# Fitting a minibinder to a PqqD family chaperone

How can a small protein grip a surface where greasy side chains lie among charges and exposed backbone groups? Burying nonpolar surface is favorable, but each polar group stripped of water needs a new partner. That is the problem posed by our target, an HPr-rel-A system PqqD family peptide chaperone from Alphaproteobacteria. All structures and binding outcomes here are computed predictions, not measurements.

Target sequence: MTQKIRRNDDVFTAPVDGTILLLNAETGSYHGLSPVASRIWELLADPTDETALVSQLLAEFAVTPEQCAREVTDFLAALRARGLIDET

Starting binder: SLTKKEEMEIALKNPNIREALKQVYDQFFRPRFEEAKKSGSFLNEPGGLEVNDDQFISLLEKVAKDKKIPEKYRKAAESLIKMLKKHQ

Predicted structure:
Amino acid sequence: MTQKIRRNDDVFTAPVDGTILLLNAETGSYHGLSPVASRIWELLADPTDETALVSQLLAEFAVTPEQCAREVTDFLAALRARGLIDET
Amino acid sequence: SLTKKEEMEIALKNPNIREALKQVYDQFFRPRFEEAKKSGSFLNEPGGLEVNDDQFISLLEKVAKDKKIPEKYRKAAESLIKMLKKHQ
Repeated sequence: MTQKIRRNDDVFTAPVDGTILLLNAETGSYHGLSPVASRIWELLADPTDETALVSQLLAEFAVTPEQCAREVTDFLAALRARGLIDET
Repeated sequence: SLTKKEEMEIALKNPNIREALKQVYDQFFRPRFEEAKKSGSFLNEPGGLEVNDDQFISLLEKVAKDKKIPEKYRKAAESLIKMLKKHQ
């Protein structure tokens, strides 16, 4: 059974010209996402998995599979540590 | 009375607020991601640049005082500052 990941619903987003500023008013935490990180955040709107994320990003961006997988893993770990994604 | 989260949700429906937030992103977050891109990173950051309430208010104050920004967006920044301070 593949574990699915999805962005947390408790954070607001301000889409700004194709990039995202995350607003967690309750915790007082605000951070801007880079353009590529913003695309990942958009893809996390629906349940998915890391393999599907990497595949989609390789189709959209000029990046090696090895770099993409490594950086996606690190980014998801950072989101998880901050409580910004839910897992099932 | 409305919670901070509820007031933020309402504020984000205002296009002038969204434009003020775009100014914050473009002036203070985007340059950091452009610098990270030069180092060869694909995502340019695991987890993004994070600021707390006081730091976010400071960024909004810089927008509110920047005469190169149209008055309606500067006033929107002031309105958001007042809301955030109300809930501190």

Each trial makes substitutions in the baseline, the best binder so far, and is judged against it.

## 1. Y25K

Binder Tyr25, in helix 2, touches target Val16, Thr19, Gly32 and Leu33, hydrogen bonding to Thr19 and the Leu33 backbone. What does lysine do here?

Prediction: The modelled interaction gets weaker. Lys25 reaches only target Thr19, and binder Asp26 now sits near the like-charged target Asp17. A slender chain probably cannot replace the ring's broad coverage.

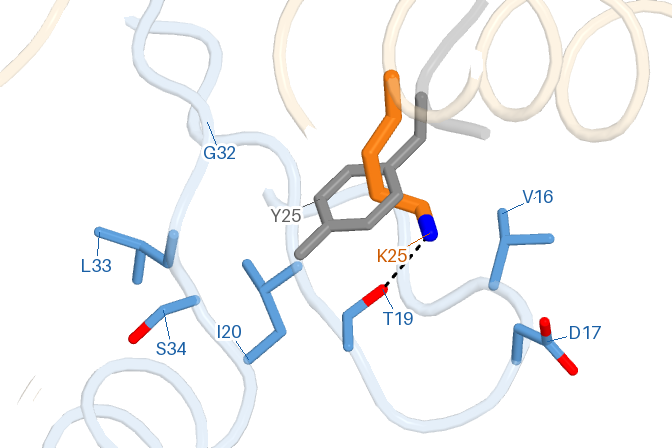
Y25K near target Val16, Thr19 and Leu33, with the old side chain gray, the new orange and target residues blue. Dashes in these pictures mark polar contacts in a single prediction; a bond that most other predictions lack is treated as absent in the text.

## 2. L12Q and F42I

Binder Leu12, in helix 1, meets target Phe12 and Leu23, while binder loop residue Phe42 lies against target Val36, Phe61, Val63, Gln67 and Cys68. What if both change?

Prediction: Predicted binding is essentially unchanged, so the baseline stays. Gln12 touches target Phe12 and Ala14 and hydrogen bonds to the Thr13 backbone; Ile42 touches target Val63 and Glu71. Gains and losses may cancel.

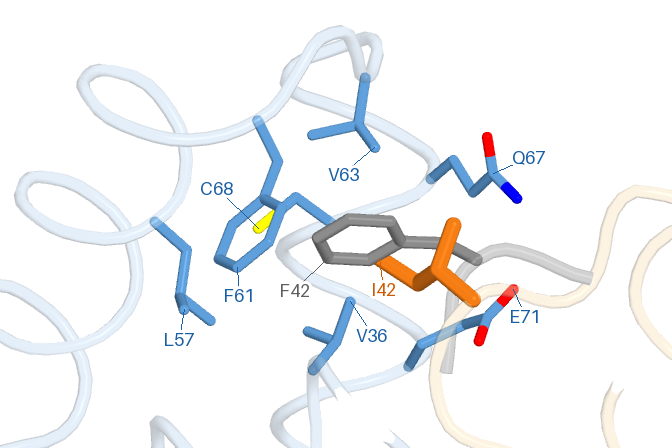
F42I beside target Val36, Phe61, Val63 and Glu71.

## 3. L43N and V51S

The binder's loop residue Leu43 nestles among target Val36, Ile40, Glu71 and Phe75. Its strand residue Val51 rests on target Tyr30, their backbones paired. How do polar replacements fare?

Prediction: Predicted affinity is lower. Both new residues merely graze the target, and their backbone hydrogen bonds disappear. Lost nonpolar burial is a likely cause, though neither substitution is tested alone.

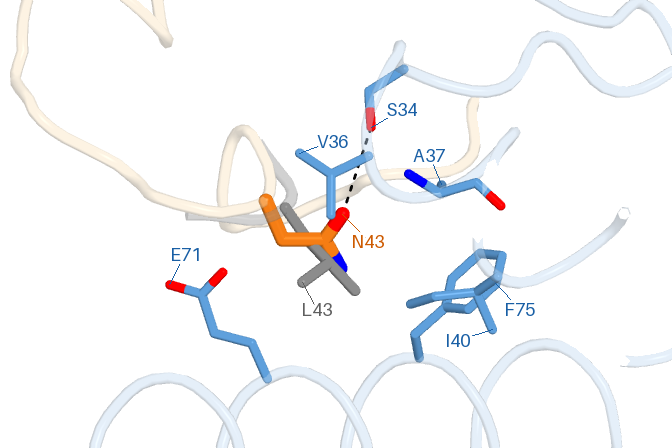
L43N among target Ser34, Val36, Ile40, Glu71 and Phe75.

## 4. E45D

In the binder's loop, Glu45 hydrogen bonds to target Ser34 and touches Ala37. Does shortening it by one carbon matter?

Prediction: Modelled binding holds steady, and Glu45 stays. Asp45 makes no lasting contact, while the binder's Gly47 backbone gains a hydrogen bond to target Arg82. The glutamate's contacts seem dispensable or replaceable.

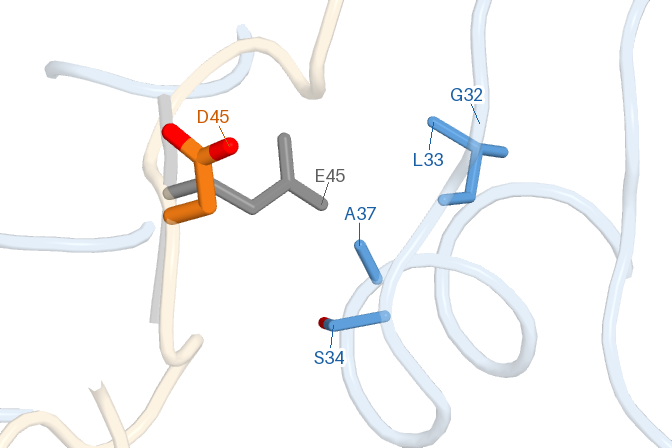
E45D near target Ser34 and Ala37.

## 5. F29Q

Binder Phe29, in helix 2, covers target Leu21, His31 and Gly32. What happens when an amide replaces the ring?

Prediction: The substitution is predicted to diminish binding. Gln29 only brushes target His31 and Gly32, and binder Asp53 loses its backbone pairing with target Gly28. This patch apparently prefers a broad, nonpolar cover.

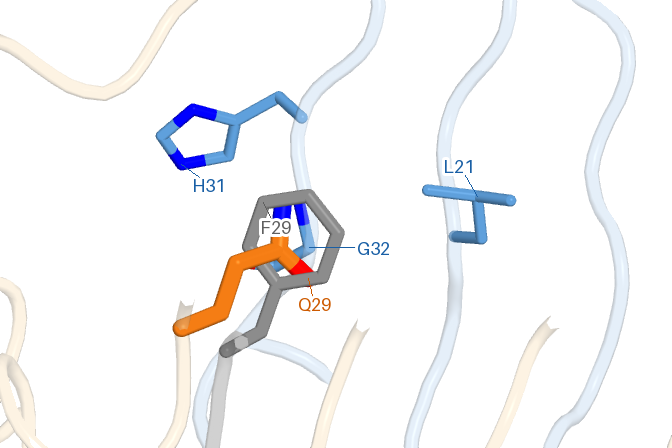
F29Q over target Leu21, His31 and Gly32.

## 6. F42L

Return to binder Phe42, whose ring lies among target Val36, Phe61, Val63, Gln67 and Cys68. How does leucine compare?

Prediction: Predicted binding is improved, and F42L enters the baseline. Leu42 touches target Val63 and keeps the backbone hydrogen bond to Glu71, while binder Phe56 gains target Leu23. Leucine may let the loop settle more comfortably, but its sparser contacts do not explain the gain.

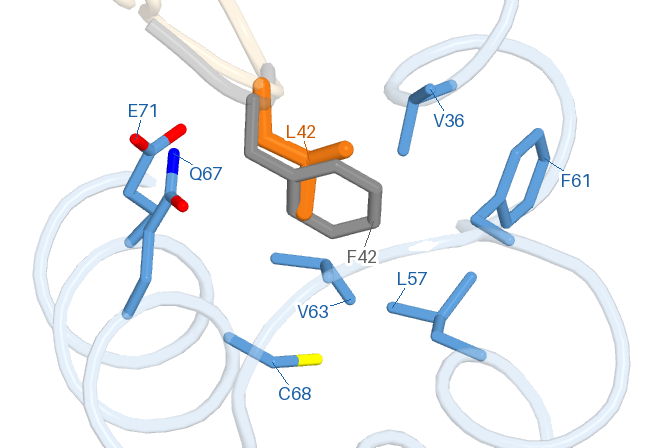
F42L beside target Val36, Phe61, Val63 and Glu71.

## 7. N44Y and V51I

Binder loop residue Asn44 skims target Ser34 and Glu71, and binder Val51 pairs with target Tyr30. What comes of enlarging both?

Prediction: The modelled interaction gets stronger, and both substitutions carry forward. Tyr44 only grazes target Ser34, and Ile51 keeps valine's contacts. Isoleucine's extra carbon may cover target Tyr30 better, but this trial cannot apportion credit.

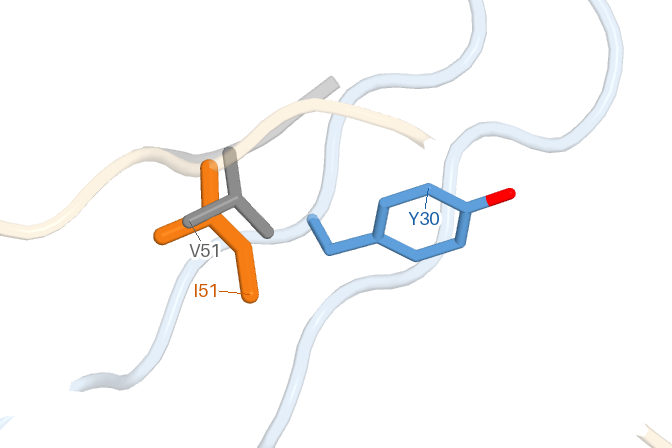
V51I against target Tyr30.

## 8. E9M and L42K

Binder Glu9, in helix 1, leans on target Phe12; binder Leu42 touches target Val63 and Glu71. What do methionine and lysine bring?

Prediction: Predicted binding is reduced. Met9 still meets target Phe12. Lys42 keeps target Val63 but loses the backbone bond to Glu71, and binder Leu43 loses target Ala37 and Ile40. A charge beside this greasy patch plausibly unsettles the loop, although E9M may contribute.

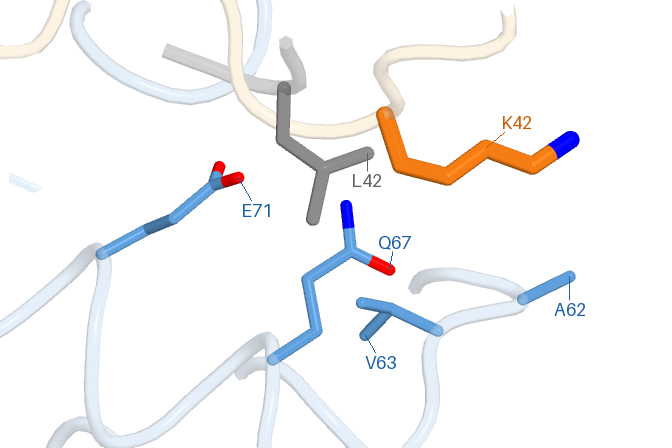
L42K near target Val63, Gln67 and Glu71.

## 9. K4D and E50K

Binder Lys4, in helix 1, hydrogen bonds to the backbone of target Ala25. On the binder's strand, Glu50 forms a salt bridge with target Arg82 and a hydrogen bond with Ser29. What if both charges are reversed?

Prediction: Computed affinity is lower. Asp4 has no stable contact, and Lys50 stays beside target Arg82 with neither bond. Repulsion is a reasonable suspect, but so is the lost helix contact.

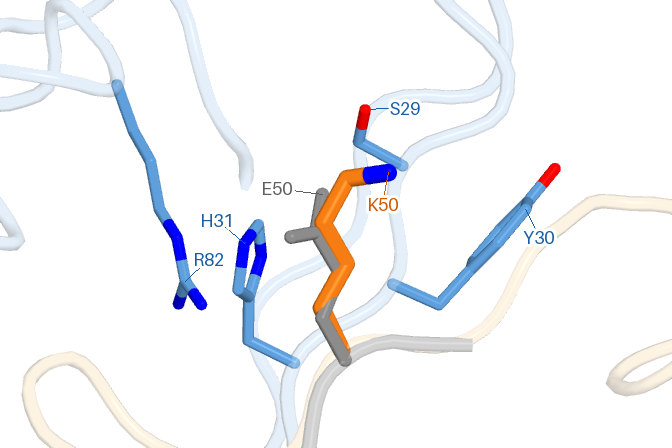
E50K beside target Ser29, His31 and Arg82.

## 10. I51V

Binder Ile51 lies on target Tyr30 and pairs with its backbone. What follows if valine returns while binder Tyr44 remains?

Prediction: The reversal is predicted to diminish binding. Val51 makes the same kinds of contact, though binder Leu42 no longer rests against target Glu71. Isoleucine therefore helps in this baseline, perhaps by covering the ring more fully.

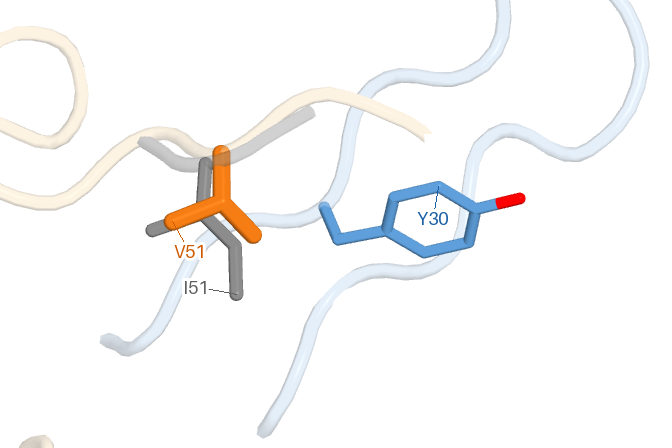
I51V against target Tyr30.

## 11. G48I

Gly48, on the binder's strand, has no persistent target contact. What does adding a branched side chain do?

Prediction: Predicted affinity is higher, and G48I joins the baseline. Ile48 reaches target His31, Leu33, Phe75 and Arg82. It probably fills a vacant, largely nonpolar space between the target's strand and helix, and its branching suits an extended backbone.

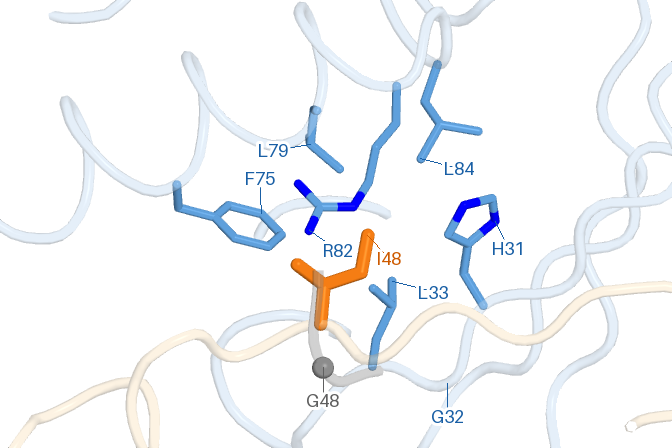
G48I among target His31, Leu33, Phe75 and Arg82, with the old binder laid onto the new pose.

## 12. Y44V and E50P

Binder Tyr44 now rests on target Ser34 and Pro35, while binder Glu50 pairs with target Arg82. How do valine and proline fare?

Prediction: The modelled interaction weakens. Both new residues make only glancing contact, and the Arg82 salt bridge is gone. Proline may distort the strand, and losing the tyrosine ring may also cost something.

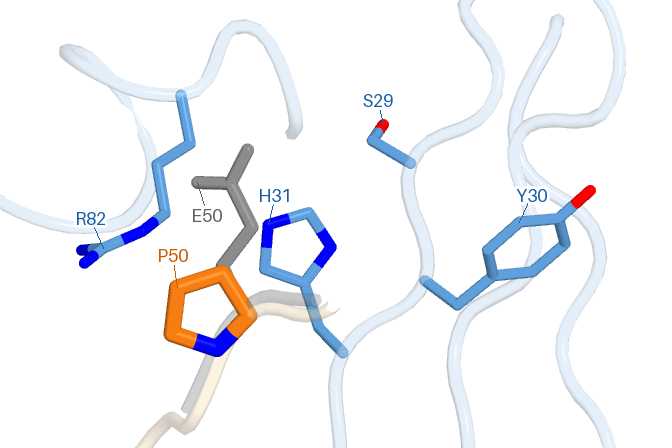
E50P near target Tyr30, His31 and Arg82.

## 13. L43I

Binder Leu43 sits among target Val36, Ala37, Ile40 and Phe75. Does moving its branch point matter?

Prediction: Expected affinity is about the same, and leucine stays. Ile43 loses target Ala37 and Ile40 but keeps Val36, Phe75 and its backbone bonds to Ser34 and Glu71. Nonpolar bulk seems more important than exact shape.

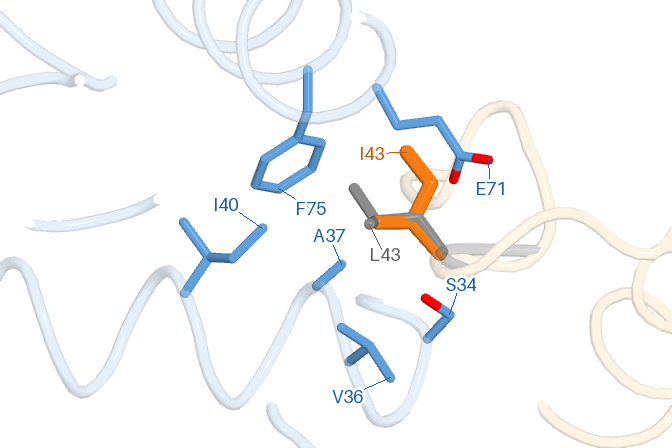
L43I among target Val36, Ala37, Ile40 and Phe75.

## 14. G47S

Binder loop residue Gly47 pairs with the backbone of target Ser34. What changes with serine?

Prediction: Predicted binding is unchanged, as is the baseline. Ser47 keeps the pairing, adds hydrogen bonding to target Ser34 and touches Phe75, which binder Ile48 loses. The exchange may be roughly even.

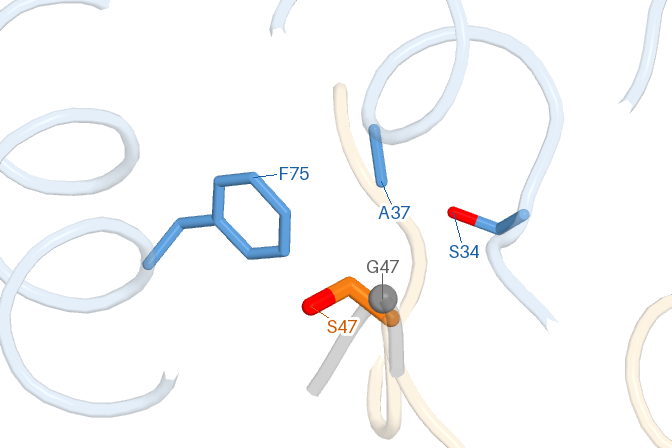
G47S near target Ser34, Ala37 and Phe75.

## 15. E9V and F56K

Binder Glu9 touches target Phe12, and binder Phe56, in helix 3, covers target Leu23 and Tyr30. What results from valine and lysine?

Prediction: The modelled interaction gets far weaker. Val9 retains target Phe12. Lys56 keeps target Tyr30 and bonds to the Gly28 backbone but loses Leu23, while binder Lys4 releases target Ala25. Placing a charge in a nonpolar cluster is the likelier cause, though it is not isolated.

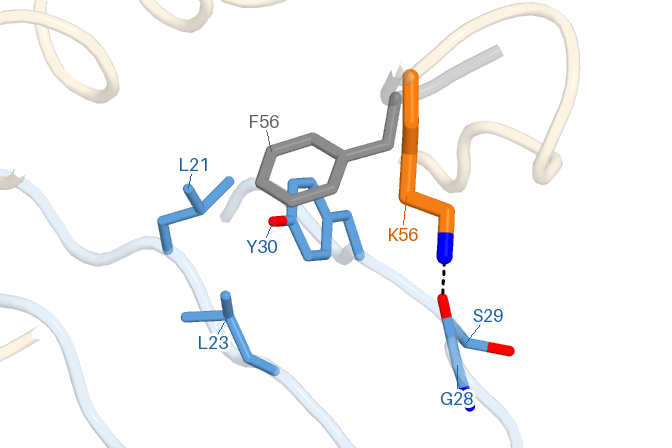
F56K near target Leu23, Gly28 and Tyr30.

## 16. I51V and D53E

Binder Ile51 lies on target Tyr30. Binder Asp53, in helix 3, hydrogen bonds to that tyrosine and pairs with the backbone of target Gly28. What if one shrinks as the other lengthens?

Prediction: Computed binding stays level, and neither substitution is kept. Both positions retain their contacts. Since I51V alone lowers predicted affinity in trial 10, Glu53 or the now-present Ile48 may compensate; the contacts do not settle it.

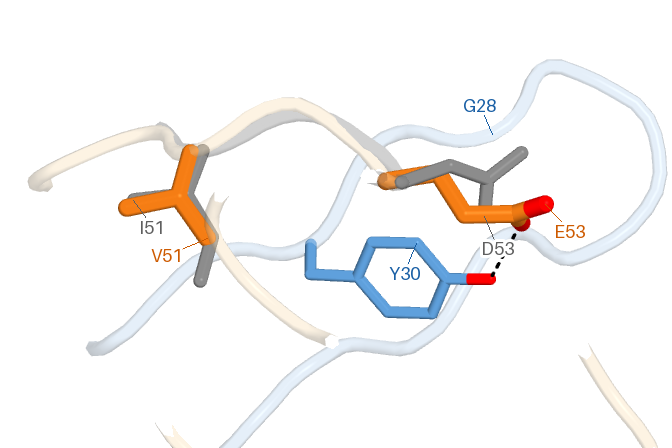
D53E and I51V beside target Gly28 and Tyr30.

## What does this target want?

The best design carries F42L, N44Y, G48I and V51I. Its predicted binding is greatly improved over the start, and its interface is modelled with confidence.

Final binder: SLTKKEEMEIALKNPNIREALKQVYDQFFRPRFEEAKKSGSLLYEPGILEINDDQFISLLEKVAKDKKIPEKYRKAAESLIKMLKKHQ

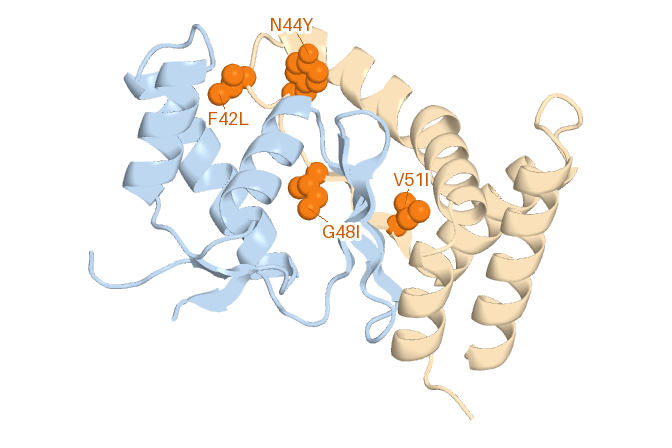
The final complex, with the target pale blue, the binder pale orange and the substituted side chains as orange spheres.

The predictions favor a binder strand paired with the backbone of target Tyr30 and Gly32, with isoleucine at binder position 48 reaching target Leu33 and Phe75, and another at 51 covering target Tyr30. In the binder's loop, they favor leucine at 42 and leucine or isoleucine at 43, with backbone bonds to target Ser34 and Glu71. Binder Tyr44 is retained, though its own contribution is uncertain, and positions 45 and 47 tolerate the small changes tried.

Over the target's strands, the predictions favor keeping the binder's aromatic Tyr25, Phe29 and probably Phe56, with Glu50 facing target Arg82. They argue against trading those rings for flexible polar chains. On the evidence of paired substitutions only, they also disfavor lysine at binder position 42, small polar residues at 43 and 51, and lysine or proline at 50.